User: The target is a DUF2267 domain-containing protein from Cyanobacteriota.

Target sequence: MNYDQFIKTVKESGQFSDRDSAIKSTKAVLETMRERLLGDEASNLAAQLPAELGDCLRGREGQMGDNFKIEEFYTRVANREGVDIETAASHARTVMTVLSQAVSPGEFADVRVNFAKDYDELFVEVAQR

Starting minibinder: DIDMERKLREAERRGLRPYNKDLLRRLYARYRETRDPRRYRRTRRRFFSVFRHIAAERAAAAQ

A model of the two together, with the target as the first chain:
């Protein structure tokens, strides 16, 4: 899935009003994921994404992920995007679902290993994979 | 596989933080379930890298 197709899918699935809003939300979620994931896992994920999106995940190679719960994940997305927490949670679920379509099932499963059980709500629309 | 099981039991005996124990358990479970040779080797490397990182953190905290 190339950059334009990824953003188009996010925009349509998340009912974004415009492309720039979908881009901003996608990057906010990926930058928050970079903080939450093991750094080498984030880099592996980045290798399966368009460079514009992969750049949001690079830079923490060899580092442990930050240990925060799903509530802080949504807060960080909300702050980055400039939206309320409920909207950020909805956008995070949308981006995660599109991400599952864009990368190999094995890579997505490796990413999901990084997330504790409180994050299960982030994956509710992905469960069919 | 035997080495990962020994390290996982060691981590449980040492009373690591719940987050770190859960991550090691999930990595081991992923290792056992993957069928892709590259992925199980990558997951195994990640497991031991996490374990070493945790051990280094404990050594620093004991000062």
């Amino acid at each position: 899935m190339n950059y334009d197709q990824f953003i188009k899918t996010v925009k349509e699935s998340g009912q974004f009003s415009d492309r720039d809003s979908a881009i901003k939300s996608t990057k906010a979620v990926l930058e928050t994921m970079r903080e939450r994931l093991l750094g080498d896992e984030a880099s592996n994920l980045a290798a399966q994404l368009p460079a514009e999106l992969g750049d949001c995940l690079r830079g923490r190679e060899g580092q442990m992920g930050d240990n925060f719960k799903i509530e802080e994940f949504y807060t960080r997305v909300a702050n980055r995007e400039g939206v309320d927490i409920e909207t950020a949670a909805s956008h995070a679920r949308t981006v995660m679902t599109v991400l599952s379509q864009a990368v190999s099932p094995g890579e997505f499963a490796d990413v999901r290993v990084n997330f504790a059980k409180d994050y299960d709500e982030l994956f509710v629309e992905v469960a069919q994979r | 596989d035997i080495d990962m099981e020994r390290k996982l039991r060691e981590a449980e005996r040492r009373g690591l933080r719940p987050y770190n124990k859960d991550l090691l358990r999930r990595l081991y479970a992923r290792y056992r379930e993957t069928r892709d040779p590259r992925r199980y080797r990558r997951t195994r490397r990640r497991f031991f890298s996490v374990f070493r990182h945790i051990a280094a953190e404990r050594a620093a905290a004991a000062q």

Reply: All structures and effects described here come from computational prediction, not measurement.

User: What does Y19I do to the binder?

Reply: The calculation is indifferent to it, so the starting design remains the template. Isoleucine keeps tyrosine's contact with target N67 but gives up its hydrogen bond and packing with target R36, which therefore seem dispensable.

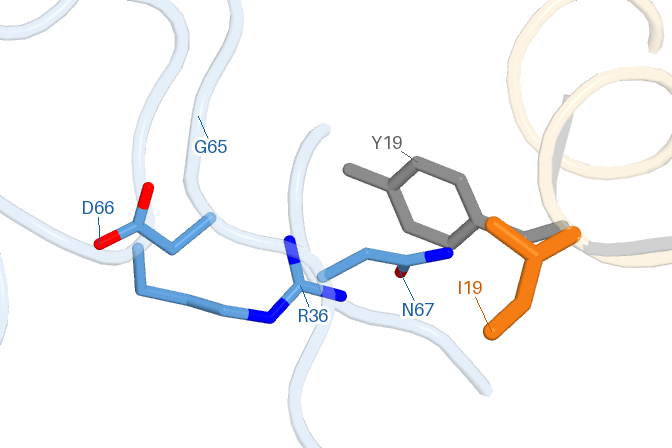
Y19I near target R36 and N67, with the old side chain gray, the new one orange and target residues blue. Each close-up shows one of several predicted models, with close polar atoms joined by dashes; the description keeps to bonds found in a majority of the models.

User: How about R30Q?

Reply: This mutant underperforms in silico. R30 forms a salt bridge with target D110, hydrogen-bonds to the G106 backbone and lies against A109 and V113. With neutral glutamine the binder cannot be placed reliably, suggesting that the charge matters.

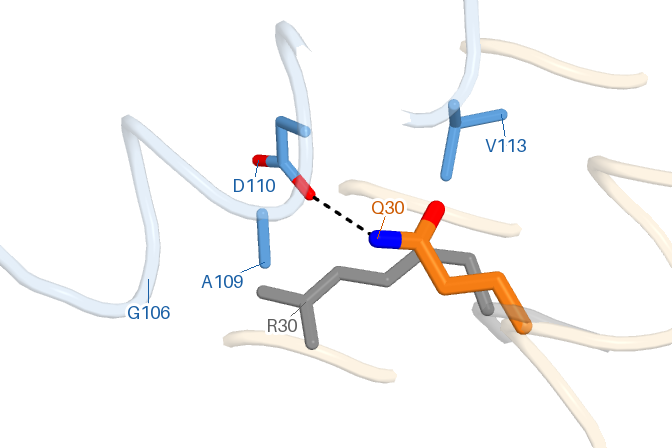
R30Q beside target G106, A109, D110 and V113.

User: And N20W?

Reply: The modelled interface holds level, and the swap is not kept. N20 only grazes target M64. Tryptophan rests against it, but binder Y19 stops packing against target R36, perhaps cancelling the gain.

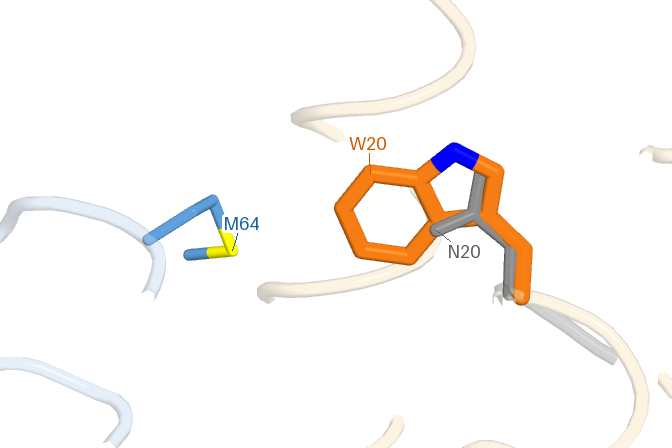
N20W next to target M64.

User: What happens with R42S?

Reply: It is expected to be a weaker binder. R42 touches target N44 and pairs with the acidic E107 and D110. Serine probably lacks the reach and charge to replace it, though the mutant's pose is uncertain.

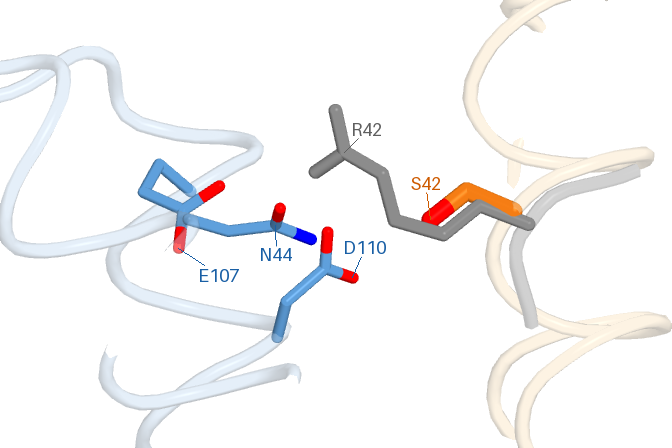
R42S with target N44, E107 and D110.

User: What about reversing a charge with R39E?

Reply: The calculation disfavors it. R39 hydrogen-bonds to target S104, lies along G106 and E107, and forms salt bridges with E107 and D110. No dependable pose emerges for glutamate, which those acids would likely repel.

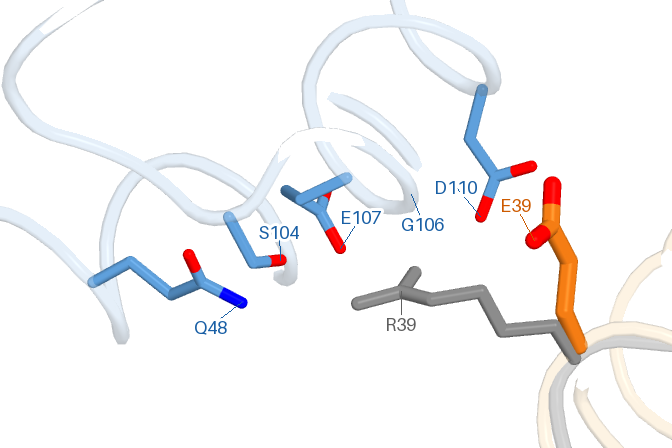
R39E overlaid on the template's pose, near target S104, G106, E107 and D110.

User: And keeping a charge with R46K?

Reply: It performs about the same in silico, so R46 stays. Lysine preserves the salt bridge to target E41 and the contact with L38, while its other packing moves from D40 to E41. Contacts of binder R39 and R42 also shift. Either positive side chain seems to serve here.

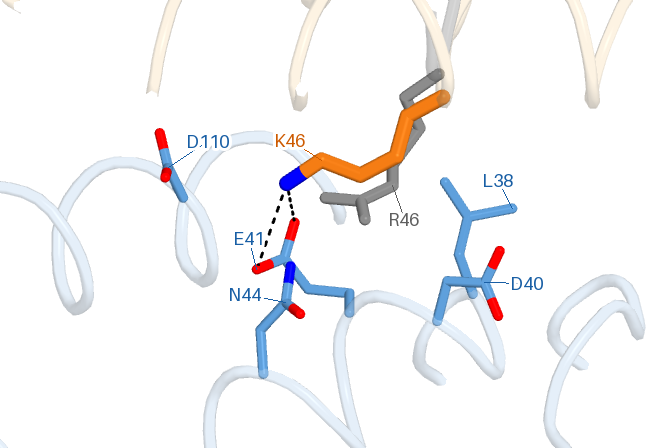
R46K among target L38, D40 and E41.

User: How does L27V fare?

Reply: The modelled interface deteriorates. L27 makes a hydrophobic contact with target V113. The mutant's placement is unclear, but valine is shorter and less suited to a helix, and either could loosen that contact.

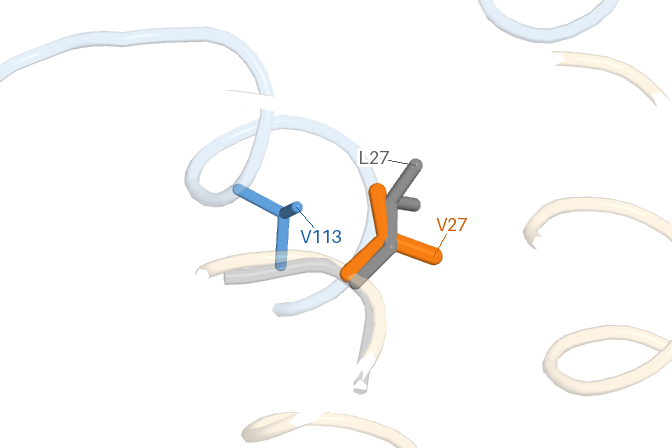
L27V beside target V113.

User: What does V50F do?

Reply: It underperforms the template in silico. V50 nestles against target L38 and M64, whereas phenylalanine yields no trustworthy arrangement. The ring may be too bulky for that spot.

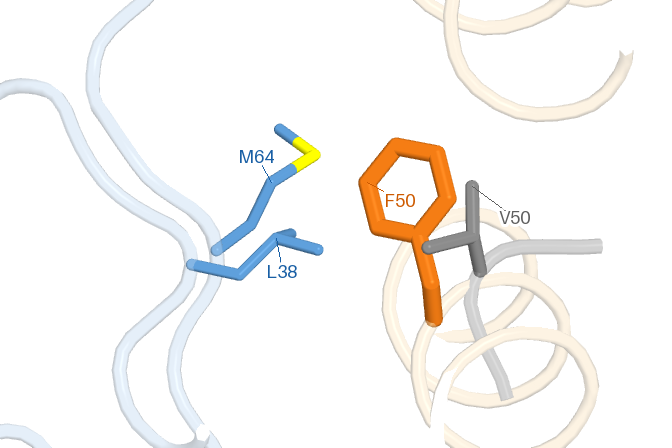
V50F with target L38 and M64.

User: What about Y19E?

Reply: This swap is favored by the calculation and enters the template. Like isoleucine, glutamate keeps the contact with target N67 and loses those with R36, so contacts don't explain the gain. Longer-range attraction to target R36 is possible, but no salt bridge appears.

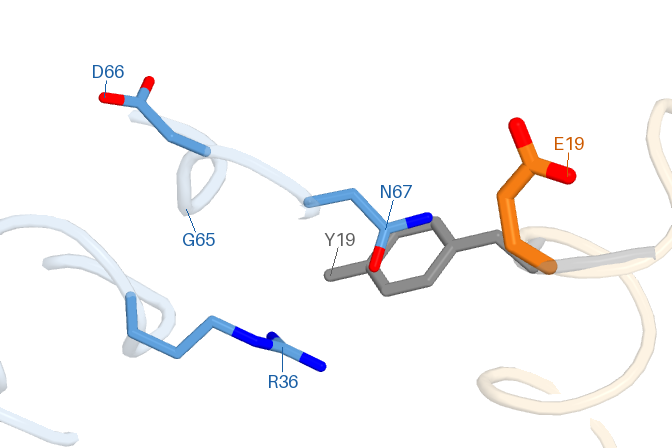
Y19E near target R36 and N67.

User: How does R30A compare with that template?

Reply: It is expected to be a far weaker binder, with no settled pose. Alanine can supply neither the salt bridge to target D110 nor the hydrogen bond to the G106 backbone, and probably falls short of V113. As with glutamine, arginine's charge and length appear to be missed.

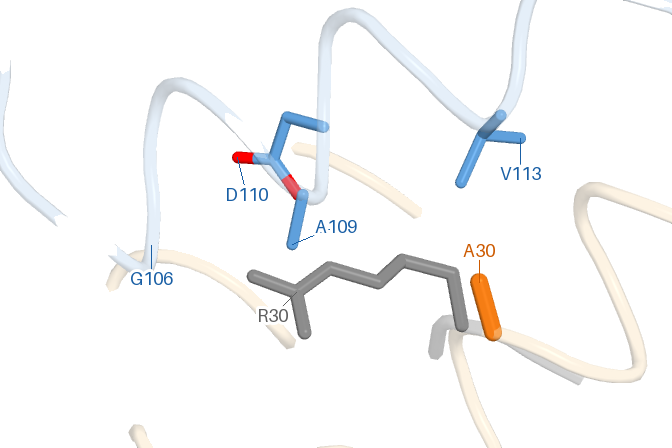
R30A beside target G106, D110 and V113.

User: And R26V?

Reply: The modelled interface deteriorates sharply. Despite sitting near the like-charged target R36, binder R26 hydrogen-bonds to the backbone of target V113 and leans on A116. Valine leaves the pose unresolved, and losing those contacts apparently outweighs any relief from repulsion.

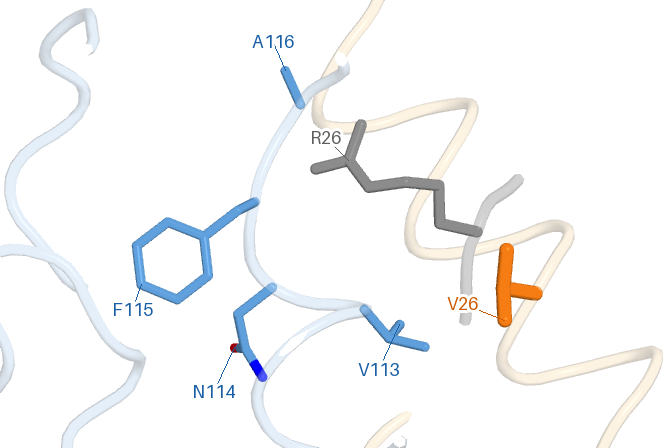
R26V near target V113 and A116.

User: What about a longer side chain there, R26M?

Reply: It too is strongly disfavored by the calculation, and its placement is unreliable. Methionine has much of arginine's length but cannot donate a hydrogen bond to the target's V113 backbone, which suggests that arginine's polar tip is important.

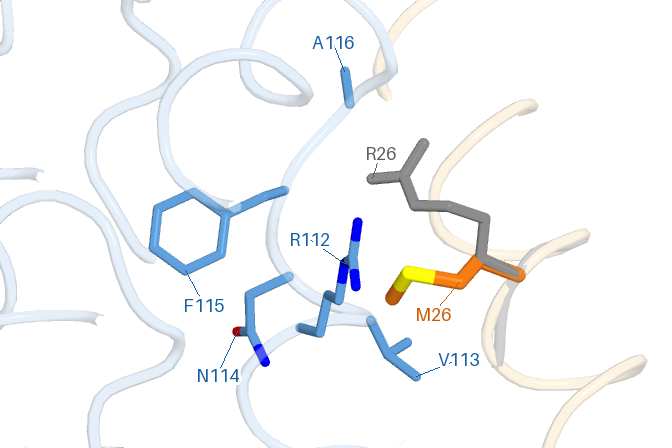
R26M superimposed on the template's pose, by target V113 and A116.

User: What comes of N20V?

Reply: This mutant underperforms badly in silico and has no clear pose. The faint contact between N20 and target M64 doesn't explain that, especially since tryptophan is tolerated in the starting design. Valine's branching near the backbone might disturb the helix.

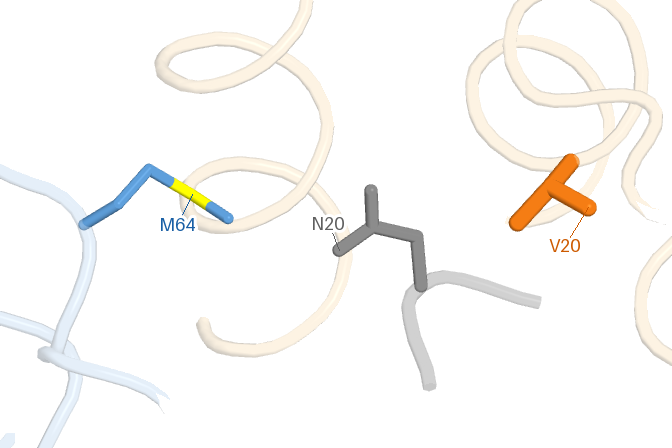
N20V laid onto the template's pose, near target M64.

User: And K7F, in the first helix?

Reply: A weaker binder is expected. K7 has no consistent contact with the target and the mutant's position is uncertain, so the contacts offer no explanation.

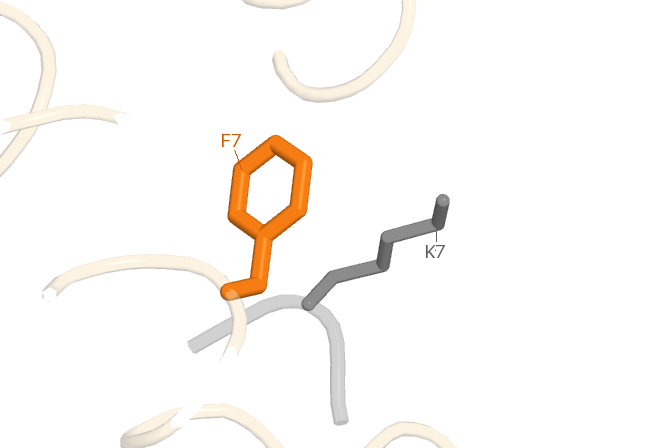
K7F, with no target residue near enough to show.

User: What does L23F do?

Reply: The modelled interface improves, and F23 joins E19 in the template. Leucine only brushes target L38 and V113, while phenylalanine packs against both and N114, plausibly filling spare room. Binder R46 gains a hydrogen bond to the target's D40 backbone but leaves L38. Binder E19 also loses touch with target N67, and binder H53 loses a hydrogen bond to the target's G62 backbone.

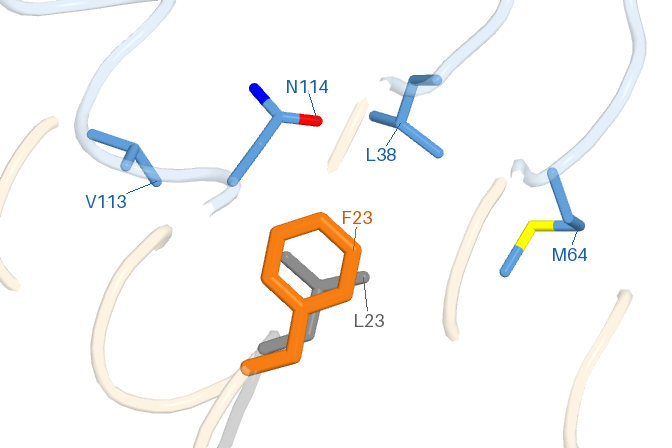
L23F among target L38, V113 and N114.

User: How about another aromatic, R26W?

Reply: The calculation heavily disfavors it and finds no convincing pose. Tryptophan presumably cannot reproduce arginine's fit against the target's V113 backbone and A116. Small, flexible and aromatic hydrophobic replacements all fall far short here.

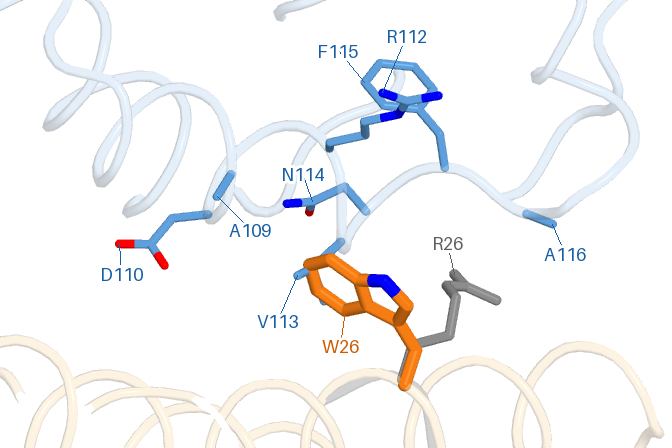
R26W overlaid on the template's pose, near target V113, N114 and A116.

User: And V50W?

Reply: It is expected to be a much weaker binder. Valine's fit against target L38 and M64 gives way to an uncertain pose. Together with V50F, this suggests too little room for a ring.

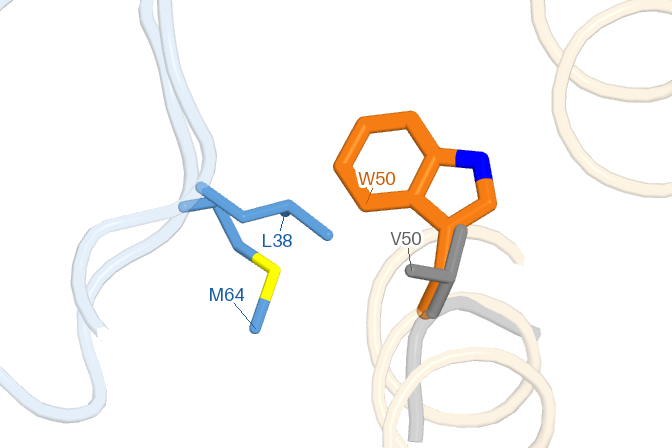
V50W beside target L38 and M64.

User: What about I54Y, one helical turn along?

Reply: It outperforms the template in silico and is carried forward. Isoleucine makes no lasting target contact, but tyrosine reaches target M64, and binder R46 gains packing against target D40. Aromatic rings pair well with methionine, which may account for the benefit.

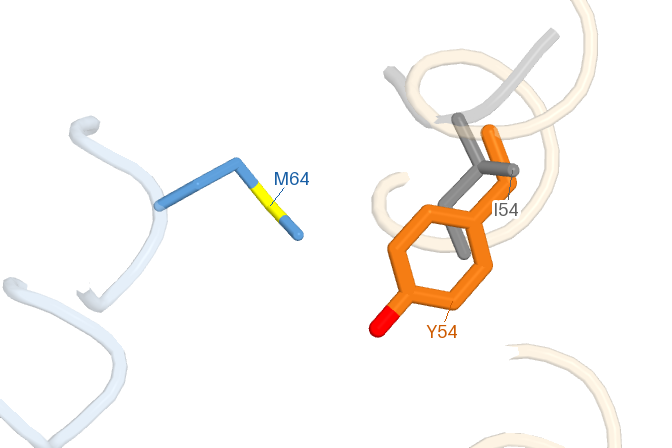
I54Y next to target M64.

User: How does Y40K fare?

Reply: The calculation favors it, so the swap is kept. Neither side chain steadily touches the target, although binder R30 gains contact with target A109. Direct contacts don't explain the result, but extra positive charge may complement the acidic target surface.

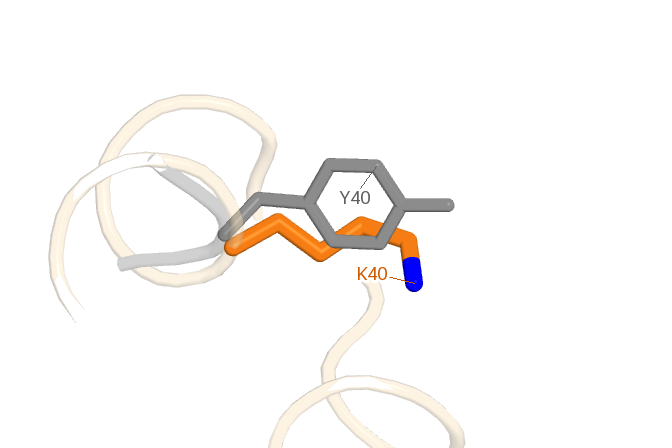
Y40K, with no target residue close enough to draw.

User: Which design is best overall?

Reply: The Y19E/L23F/Y40K/I54Y mutant, which far outperforms the start in silico and has a confidently predicted interface.

Its sequence: DIDMERKLREAERRGLRPENKDFLRRLYARYRETRDPRRKRRTRRRFFSVFRHYAAERAAAAQ

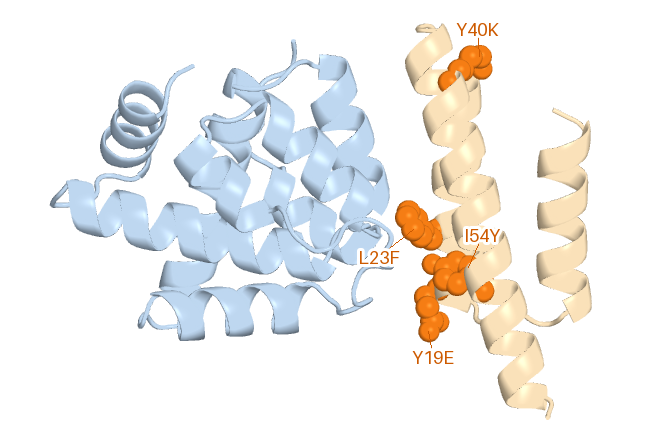
The final complex, with the target pale blue, the binder pale orange and the side chains of Y19E/L23F/Y40K/I54Y as orange spheres.

User: So what does this target want from a binder?

Reply: The predictions favor long, positive side chains facing its acids: binder R30, R39 and R42 at the target's E107 and D110 patch, and arginine or lysine at binder position 46 for target E41. They also favor arginine at binder position 26, hydrogen-bonded to the target's V113 backbone.

Against the target's hydrophobic L38, M64 and V113, the preferred size depends on the binder position: aromatic rings at 23 and 54, leucine at 27 and a compact valine at 50, with H53 also resting on target M64. Glutamate at binder position 19 and lysine at 40 are favored for less certain reasons.

The calculations argue against neutralizing R26, R30 or R42, reversing the charge of R39, shortening L27 or putting a ring at 50. They also disfavor N20V and K7F, so binder residues with little or no target contact are not automatically free to change.